The starting design is a nanobody that sits against the bacterial UPF0235 protein GX846_02815, using its CDR2 strand, neighbouring framework and parts of CDR1 and CDR3. All structures and binding outcomes here are computed predictions, and none has been measured. Residues are numbered sequentially along each chain, not by an antibody scheme.

The target, possibly one domain of the protein: MKKRVPDSTFTDIDARIIPKSSRNEITALEQGIVKIRVTAPPVDGLANRAVIELISKKFKIPKKNIEIISGDKSKNKRIRVHGISCLDF

The starting nanobody: QVQLVETGGGLVQAGGSLRLSCATSGFITNKDITGWYRQAPGKERELVASIFGKRMILYADSVKGRFTISRDNAKNTISLEMNSLKPDDTAVYYCNIDRNIDDDDDNWGQGTQVTVSS

Computed backbone of the complex, before any changes:
């Protein structure tokens, strides 16, 4: 049996990633899309880790609860956050 | 250096309600990540609810439907309405504002104690 992430519910966030930025920043865009700037270069592994670390730092959510579930090599990613519900107003 | 003052904690019976308030010394803007966090004895601090921009509100699954976060930019306050409280909600509650840039330090106040008896 594979070890699973926590059994809690989750929410998925659509994100546009801008690597090699001058700063790390998260911006809310329209329709629940998030723009994420990271200073890390656009090598998939580096930028992806930087995105997870930034979300973890800014929202105070454990990194183990944050995963990229699609768009691993794309600037448009879907990010799953376990144990959290997201409500867009 | 933003000063954060949490108020509204106390002792309440299970099923009861409390309203927490956080006064800040600086302006709150839509670029900030603002929220409430809690830490029970022997546990790590965890996210309870957060407001990001105008649109995105995050709730921990354990509090969804029972807690409501709100932000009043004119009064520089962040509030947490807590209903249907359970003993498991017992913790020190902290508010936090992250300026959402990589040079920000974490600032935490002393928090406010919430104790829910059965």
């Amino acid at each position: 049996m594979k070890k699973r992430v926590p059994d809690s519910t989750f929410t998925d966030i659509d994100a546009r990633i801008i690597p090699k930025s001058s700063r790390n920043e998260i911006t809310a865009l329209e329709q629940g899309i998030v723009k994420i700037r990271v200073t890390a270069p656009p090598v998939d592994g580096l930028a992806n880790r930087a995105v997870i670390e930034l979300i973890s730092k800014k929202f105070k959510i454990p990194k183990k609860n944050i995963e990229i579930i699609s768009g691993d090599k794309s600037k448009n990613k879907r990010i799953r956050v376990h144990g959290i519900s997201c409500l867009d107003f | 250096q933003v000063q954060l003052v949490e108020t509204g904690g106390g002792l309440v019976q299970a099923g009861g309600s409390l309203r927490l308030s956080c006064a800040t010394s600086g302006f709150i803007t839509n670029k900030d990540i603002t929220g409430w966090y809690r830490q029970a004895p022997g546990k790590e601090r965890e996210l309870v609810a957060s407001i990001f921009g105008k649109r995105m509100i995050l709730y921990a699954d354990s509090v969804k439907g029972r807690f409501t976060i709100s932000r009043d930019n004119a009064k520089n306050t962040i509030s947490l309405e807590m209903n249907s409280l359970k003993p498991d909600d017992t913790a020190v509650y902290y508010c936090n504002i992250d300026r959402n840039i990589d040079d920000d330090d974490d600032n935490w106040g002393q928090g406010t104690q919430v104790t829910v008896s059965s």

In CDR2, Arg55, Ile57 and Tyr59 pair backbone to backbone with target Phe89, Leu87 and Ser85, and framework Asp61 hydrogen-bonds to target Thr9 and Ser85. Binder Ile33, Phe52 and Leu58 gather around Phe59 on a target helix, while Asp98 of CDR3 forms salt bridges with target Lys58 and Lys60. This design is the first incumbent, the best so far, on which each variant is built and against which it is judged.

What does Arg55→Gln do, at a residue whose backbone bonds to target Phe89? Predicted affinity is far lower, and the variant has no reliable docked position. Glutamine could make the same backbone bond, so the contacts do not explain the loss.

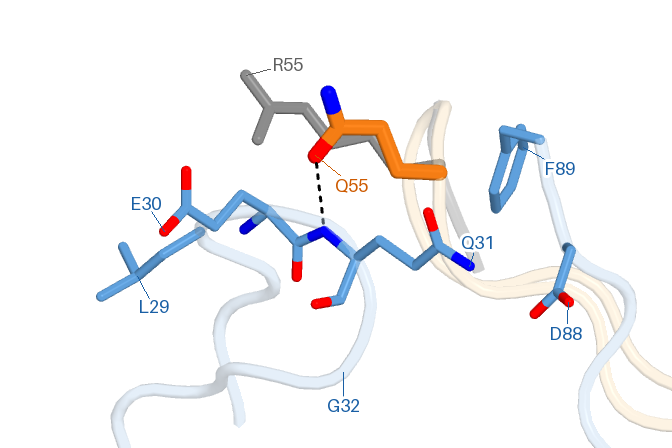
Arg55→Gln near target Glu30, Asp88 and Phe89, with the old side chain gray, the new one orange and target residues blue. In every panel, a dashed line is a polar contact in that particular model; the text goes by what most predictions agree on, which may be fewer bonds.

How about Phe52→His/Tyr59→His? Phe52 lies against target Ile26, Thr27, Ala28 and Phe59, while Tyr59 pairs with target Ser85 and rests on Leu87. The modelled interaction gets much weaker. His59 keeps both contacts, and His52 adds a bond to the backbone of target Ile26 but leaves target Phe59. Lost hydrophobic packing is a plausible cause, though either change could contribute.

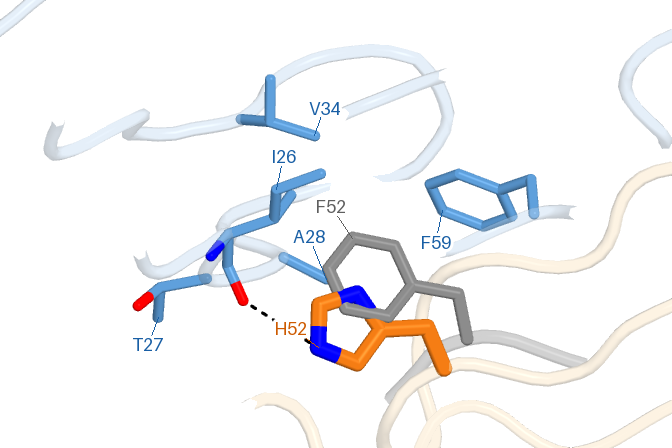
Phe52→His with target Ile26, Thr27, Ala28, Val34 and Phe59.

What follows from Asn100→Gln, lengthening a CDR3 residue that touches target Ile26 and bonds to its backbone? Predicted binding is improved, and this variant becomes the incumbent. Gln100 keeps the bond and reaches target Glu25 and Lys58, probably thanks to its extra methylene. Binder Ser50 also meets target Phe59, although binder Ile101 gives up a hydrogen bond to target Lys58.

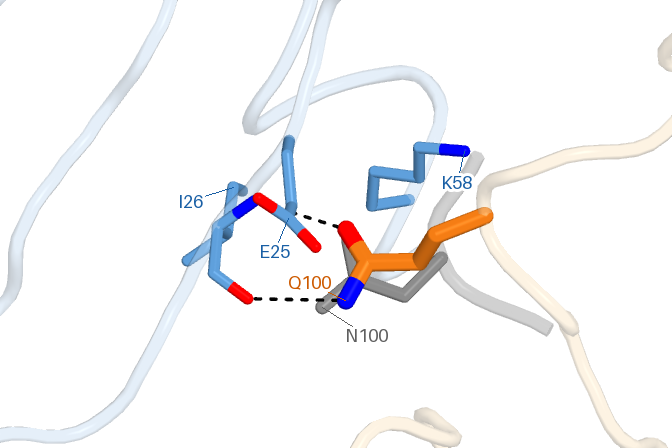
Asn100→Gln with target Glu25, Ile26 and Lys58.

Now take Ser50→Val/Gln100→Trp: what happens when both of those residues become more hydrophobic? The variant is inferior by the score. Val50 still touches target Phe59, and Trp100 meets target Glu25 and bonds to Ile26 through its own backbone, but loses Lys58. A rigid ring may fit less well than a flexible amide, though the two effects are not separated.

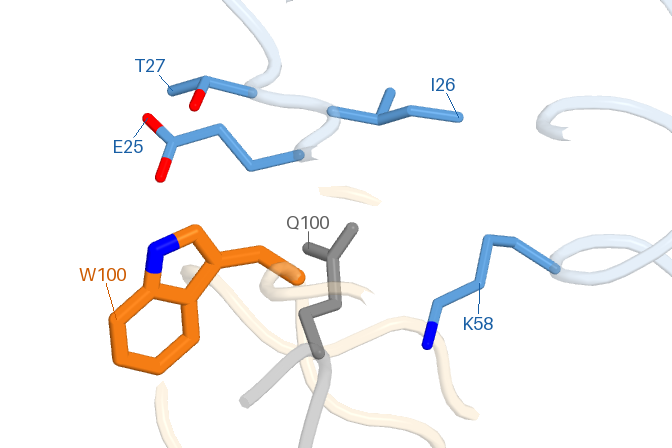
Gln100→Trp with target Glu25, Ile26, Thr27 and Lys58.

And Lys31→Gly/Gln100→Asn? Lys31 of CDR1 has no lasting contact with the target, whereas Gln100 spans target Glu25, Ile26 and Lys58. The predicted effect is strongly negative. Asn100 retreats to Ile26 alone, and binder Met56 loses target Ala28 and Cys86. Undoing the earlier gain probably costs something, and glycine may also loosen CDR1.

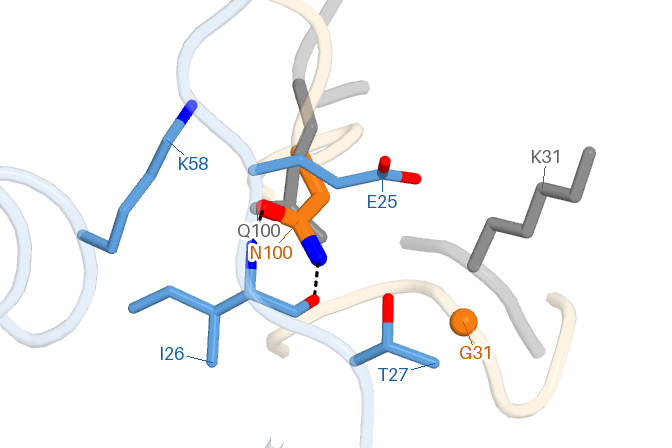
Lys31→Gly/Gln100→Asn, with target Glu25, Ile26, Thr27 and Lys58.

Where does Phe52→Val/Leu58→Ile lead? In the incumbent, Phe52 covers target Ile26 to Ala28, Val34 and Phe59, and Leu58 touches target Phe59 and Ile84. Predicted affinity is lower. Ile58 keeps both partners, but Val52 retains only target Phe59, which suggests that valine is too small for the space the ring filled. Neither change is tested alone here.

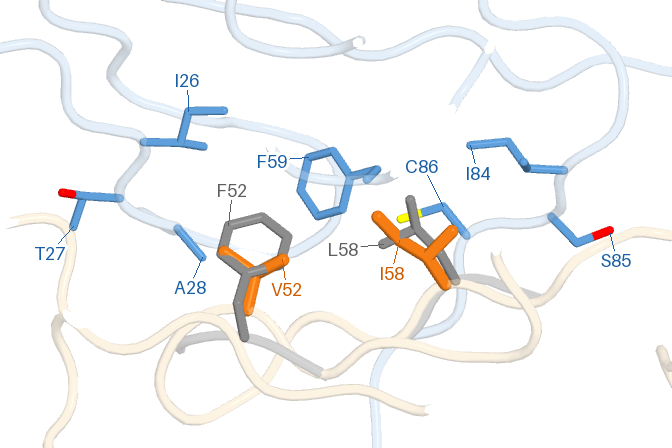
Phe52→Val/Leu58→Ile with target Ile26, Thr27, Ala28, Phe59 and Ile84.

What of Tyr59→Phe, which removes the hydroxyl from the residue beside target Ser85 and Leu87? Predicted binding is essentially unchanged, and the incumbent stays. The new phenylalanine makes the same backbone bond and the same packing, so the hydroxyl appears to add little.

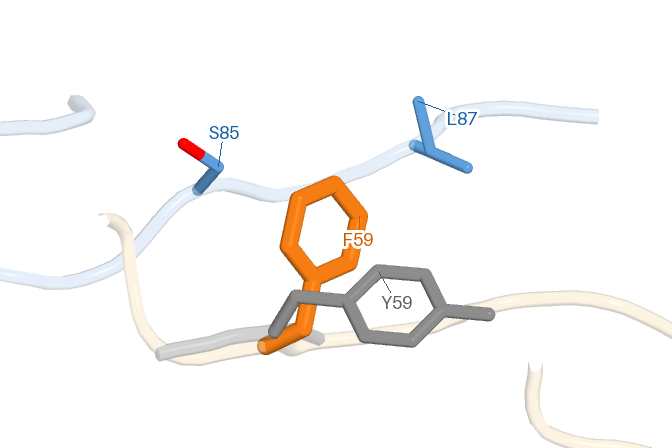
Tyr59→Phe with target Ser85 and Leu87.

How does Met56→Tyr/Ile57→Val fare? Met56 nestles among target Ile13, Ala28, Val34 and Cys86, and Ile57 pairs with the backbone of target Leu87. The variant is far inferior by the score, and no convincing complex emerges. Tyrosine may be too bulky for a hollow that suits flexible methionine, but the valine cannot be cleared.

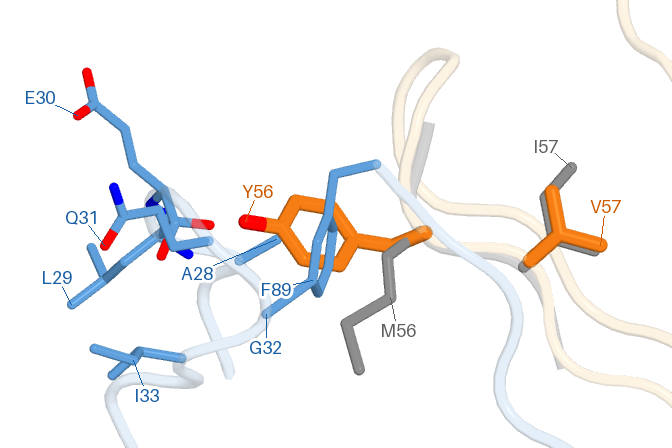
Met56→Tyr/Ile57→Val laid onto the incumbent's pose, with target Ala28, Gly32, Ile33 and Phe89.

Both residues in Ser50→Thr/Leu58→Val touch target Phe59, and Leu58 also touches target Ile84, so what should we expect? Predicted binding is sharply reduced. Thr50 holds its contact, but Val58 keeps only target Ile84, and binder Asp61 loses a bond to target Ser85. Valine may be too short to bridge the target's helix and strand, although threonine could share the blame.

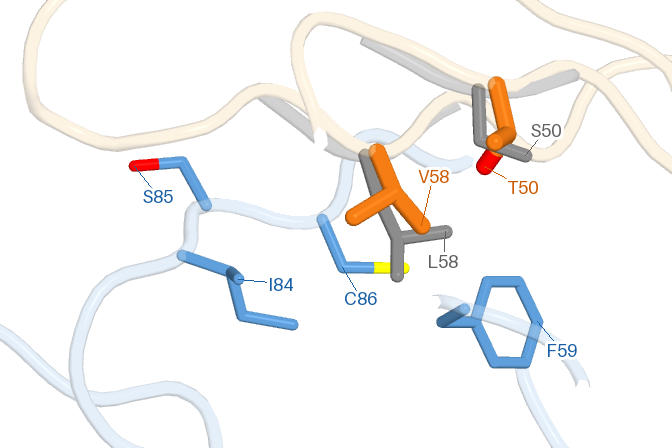
Ser50→Thr/Leu58→Val with target Phe59, Ile84, Ser85 and Cys86.

What does Phe52→His do alone, replacing the ring that runs from target Ile26 across to Val34 and Phe59? The modelled interaction gets weaker. Histidine again bonds to the target's Ile26 backbone and stays on Ile26 to Ala28, but releases Val34 and Phe59. With the change isolated, it seems that a new hydrogen bond does not repay the lost nonpolar packing.

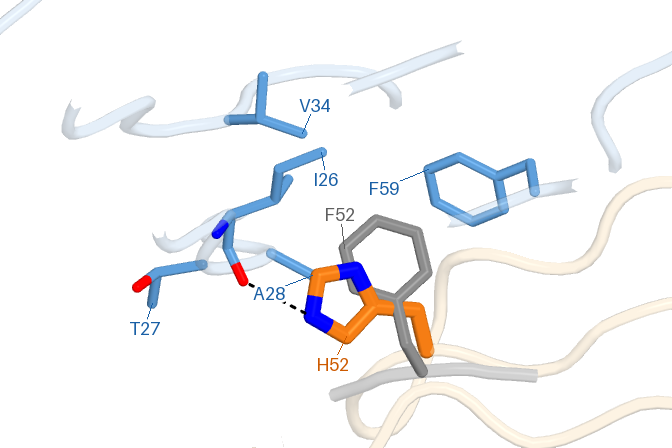
Phe52→His with target Ile26, Thr27, Ala28, Val34 and Phe59.

What happens with Gln100→Gly, removing the side chain that meets target Glu25, Ile26 and Lys58? Predicted affinity is much lower. Glycine only grazes target Asn24, Glu25 and Lys58, and the Ile26 bond is gone. Binder Ile33 and Ser50 also lose contacts with the target helix, so glutamine may help seat the surrounding interface.

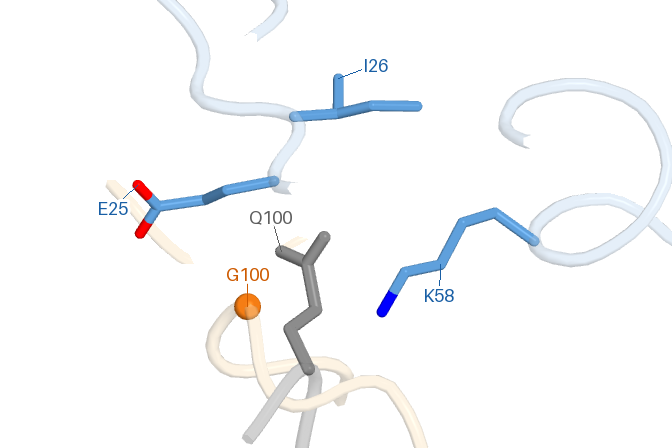
Gln100→Gly with target Glu25, Ile26 and Lys58.

And Gly53→Glu/Asp104→Val, where Gly53 just brushes target Ala28 and Asp104 leans on target Lys57? The predicted effect is heavily negative, with no dependable binding arrangement. The CDR2 turn may need glycine's small size or backbone freedom, and valine removes an acid beside a lysine, but neither explanation is established.

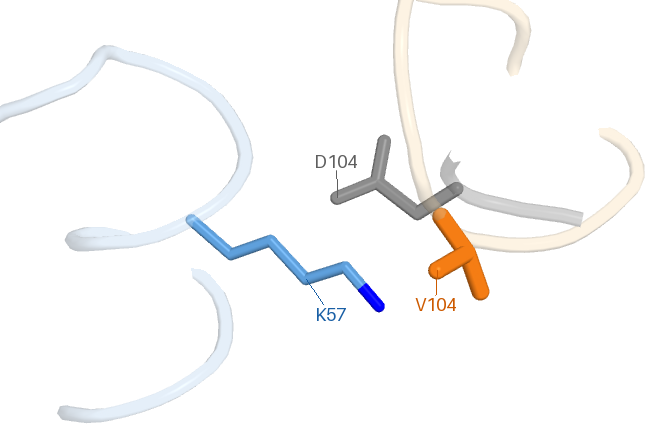
Asp104→Val laid onto the incumbent's pose, with target Lys57.

What comes of Ser50→Tyr/Gly53→Arg, enlarging the small residues next to target Phe59 and Ala28? Predicted binding is greatly reduced, and again the complex cannot be placed with confidence. Crowding at either site is a reasonable guess, though there are no trustworthy contacts to confirm it.

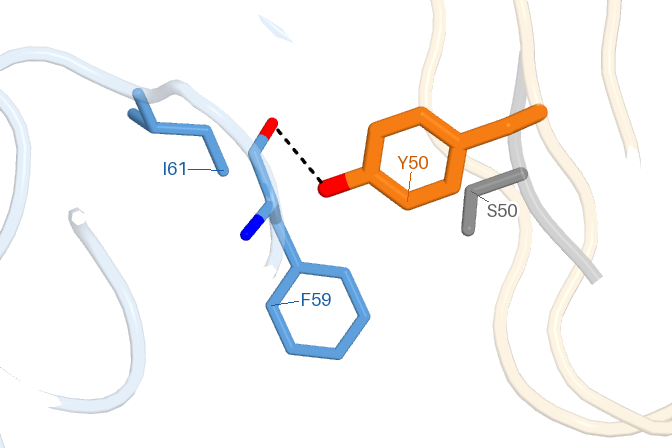
Ser50→Tyr with target Phe59 and Ile61.

How does Thr34→Val/Gln100→Gly turn out? Thr34 makes no persistent target contact, while Gln100 holds target Glu25, Ile26 and Lys58. The modelled interaction gets far weaker, and the nanobody finds no settled position. Glycine at 100 was already very costly alone, so this says little about the valine.

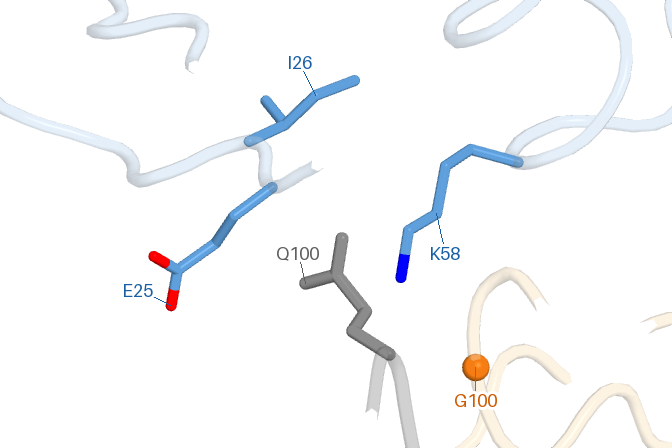
Gln100→Gly with target Glu25, Ile26 and Lys58.

What about Tyr59→Met/Asp104→Glu, replacing the residue at target Ser85 and Leu87 and the one on target Lys57? This variant is superior by the score, and both changes pass into the new incumbent. Met59 keeps the Ser85 backbone bond but leaves target Leu87, which binder Ile57 now covers, and Glu104 has no regular partner. Binder Asp61 gains a bond to target Thr9, and binder Asp102 meets target Arg23. The benefit may come from these small adjustments, and neither change can claim it alone.

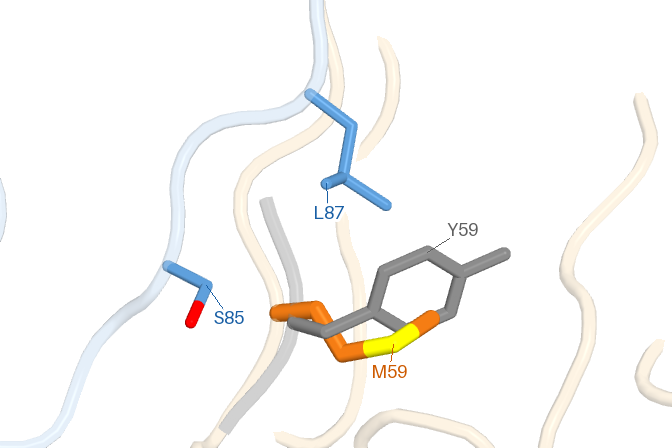
Tyr59→Met with target Ser85 and Leu87.

In this new setting, what does Gln100→Asn do to the residue spanning target Glu25, Ile26 and Lys58? Predicted affinity is lower. Asparagine keeps its bond and packing at Ile26 but reaches neither of the others, and binder Asp102 leaves target Arg23. Since both side chains carry an amide, length is the likely difference.

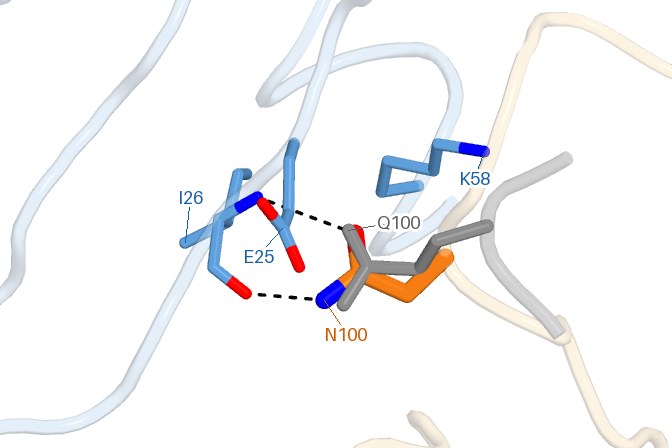
Gln100→Asn with target Glu25, Ile26 and Lys58.

And what if Gln100→Phe puts a ring among those same three target residues? The variant is markedly inferior by the score. Like tryptophan, phenylalanine touches target Glu25 and bonds to Ile26 through its backbone, yet misses Lys58. The site seems to favor reach combined with a polar tip over bulk.

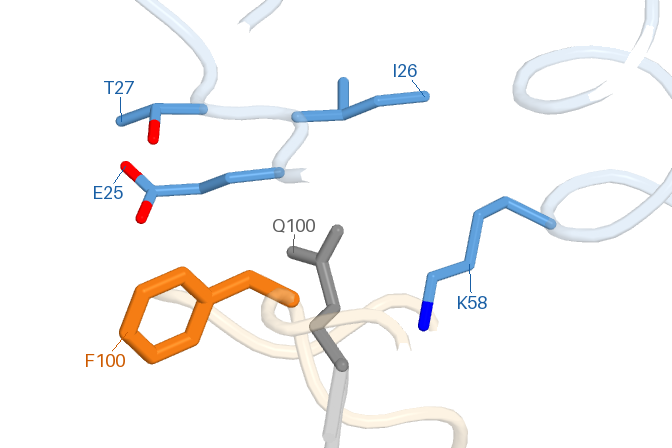
Gln100→Phe with target Glu25, Ile26, Thr27 and Lys58.

The best design overall therefore carries Tyr59→Met/Asn100→Gln/Asp104→Glu. Its predicted binding is improved over the start, and its interface is modelled with confidence.

Its sequence: QVQLVETGGGLVQAGGSLRLSCATSGFITNKDITGWYRQAPGKERELVASIFGKRMILMADSVKGRFTISRDNAKNTISLEMNSLKPDDTAVYYCNIDRQIDDEDDNWGQGTQVTVSS

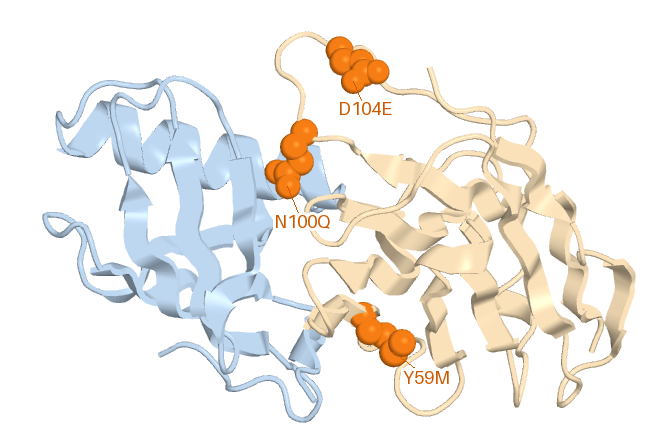
The whole final complex, with the target pale blue, the binder pale orange and the side chains that differ from the start as orange spheres.

So what does this target want from a binder? The predictions favor a CDR2 strand whose positions 57 and 59 pair with the backbone of target Leu87 and Ser85, with binder Asp61 bonding to target Thr9 and Ser85. Binder position 59 has some latitude, accepting tyrosine, phenylalanine or, alongside Glu104, methionine. Target Phe59, Val34, Ile84 and Cys86 form a nonpolar surface best served, among the residues tried, by binder Phe52, Met56 and Leu58. At binder position 100 the preference is glutamine, which bonds to the target's Ile26 backbone while reaching Glu25 and Lys58. Binder Asp98 and Asp106 supply salt bridges to target Lys58 and Lys60, though neither was varied.

The predictions argue against histidine at binder position 52, shorter or aromatic residues at 100, and exchanging Arg55 for glutamine. Shrinking binder residues 52 or 58 and enlarging 50, 53 or 56 also look unfavorable, with the caution that those changes were seen only in pairs.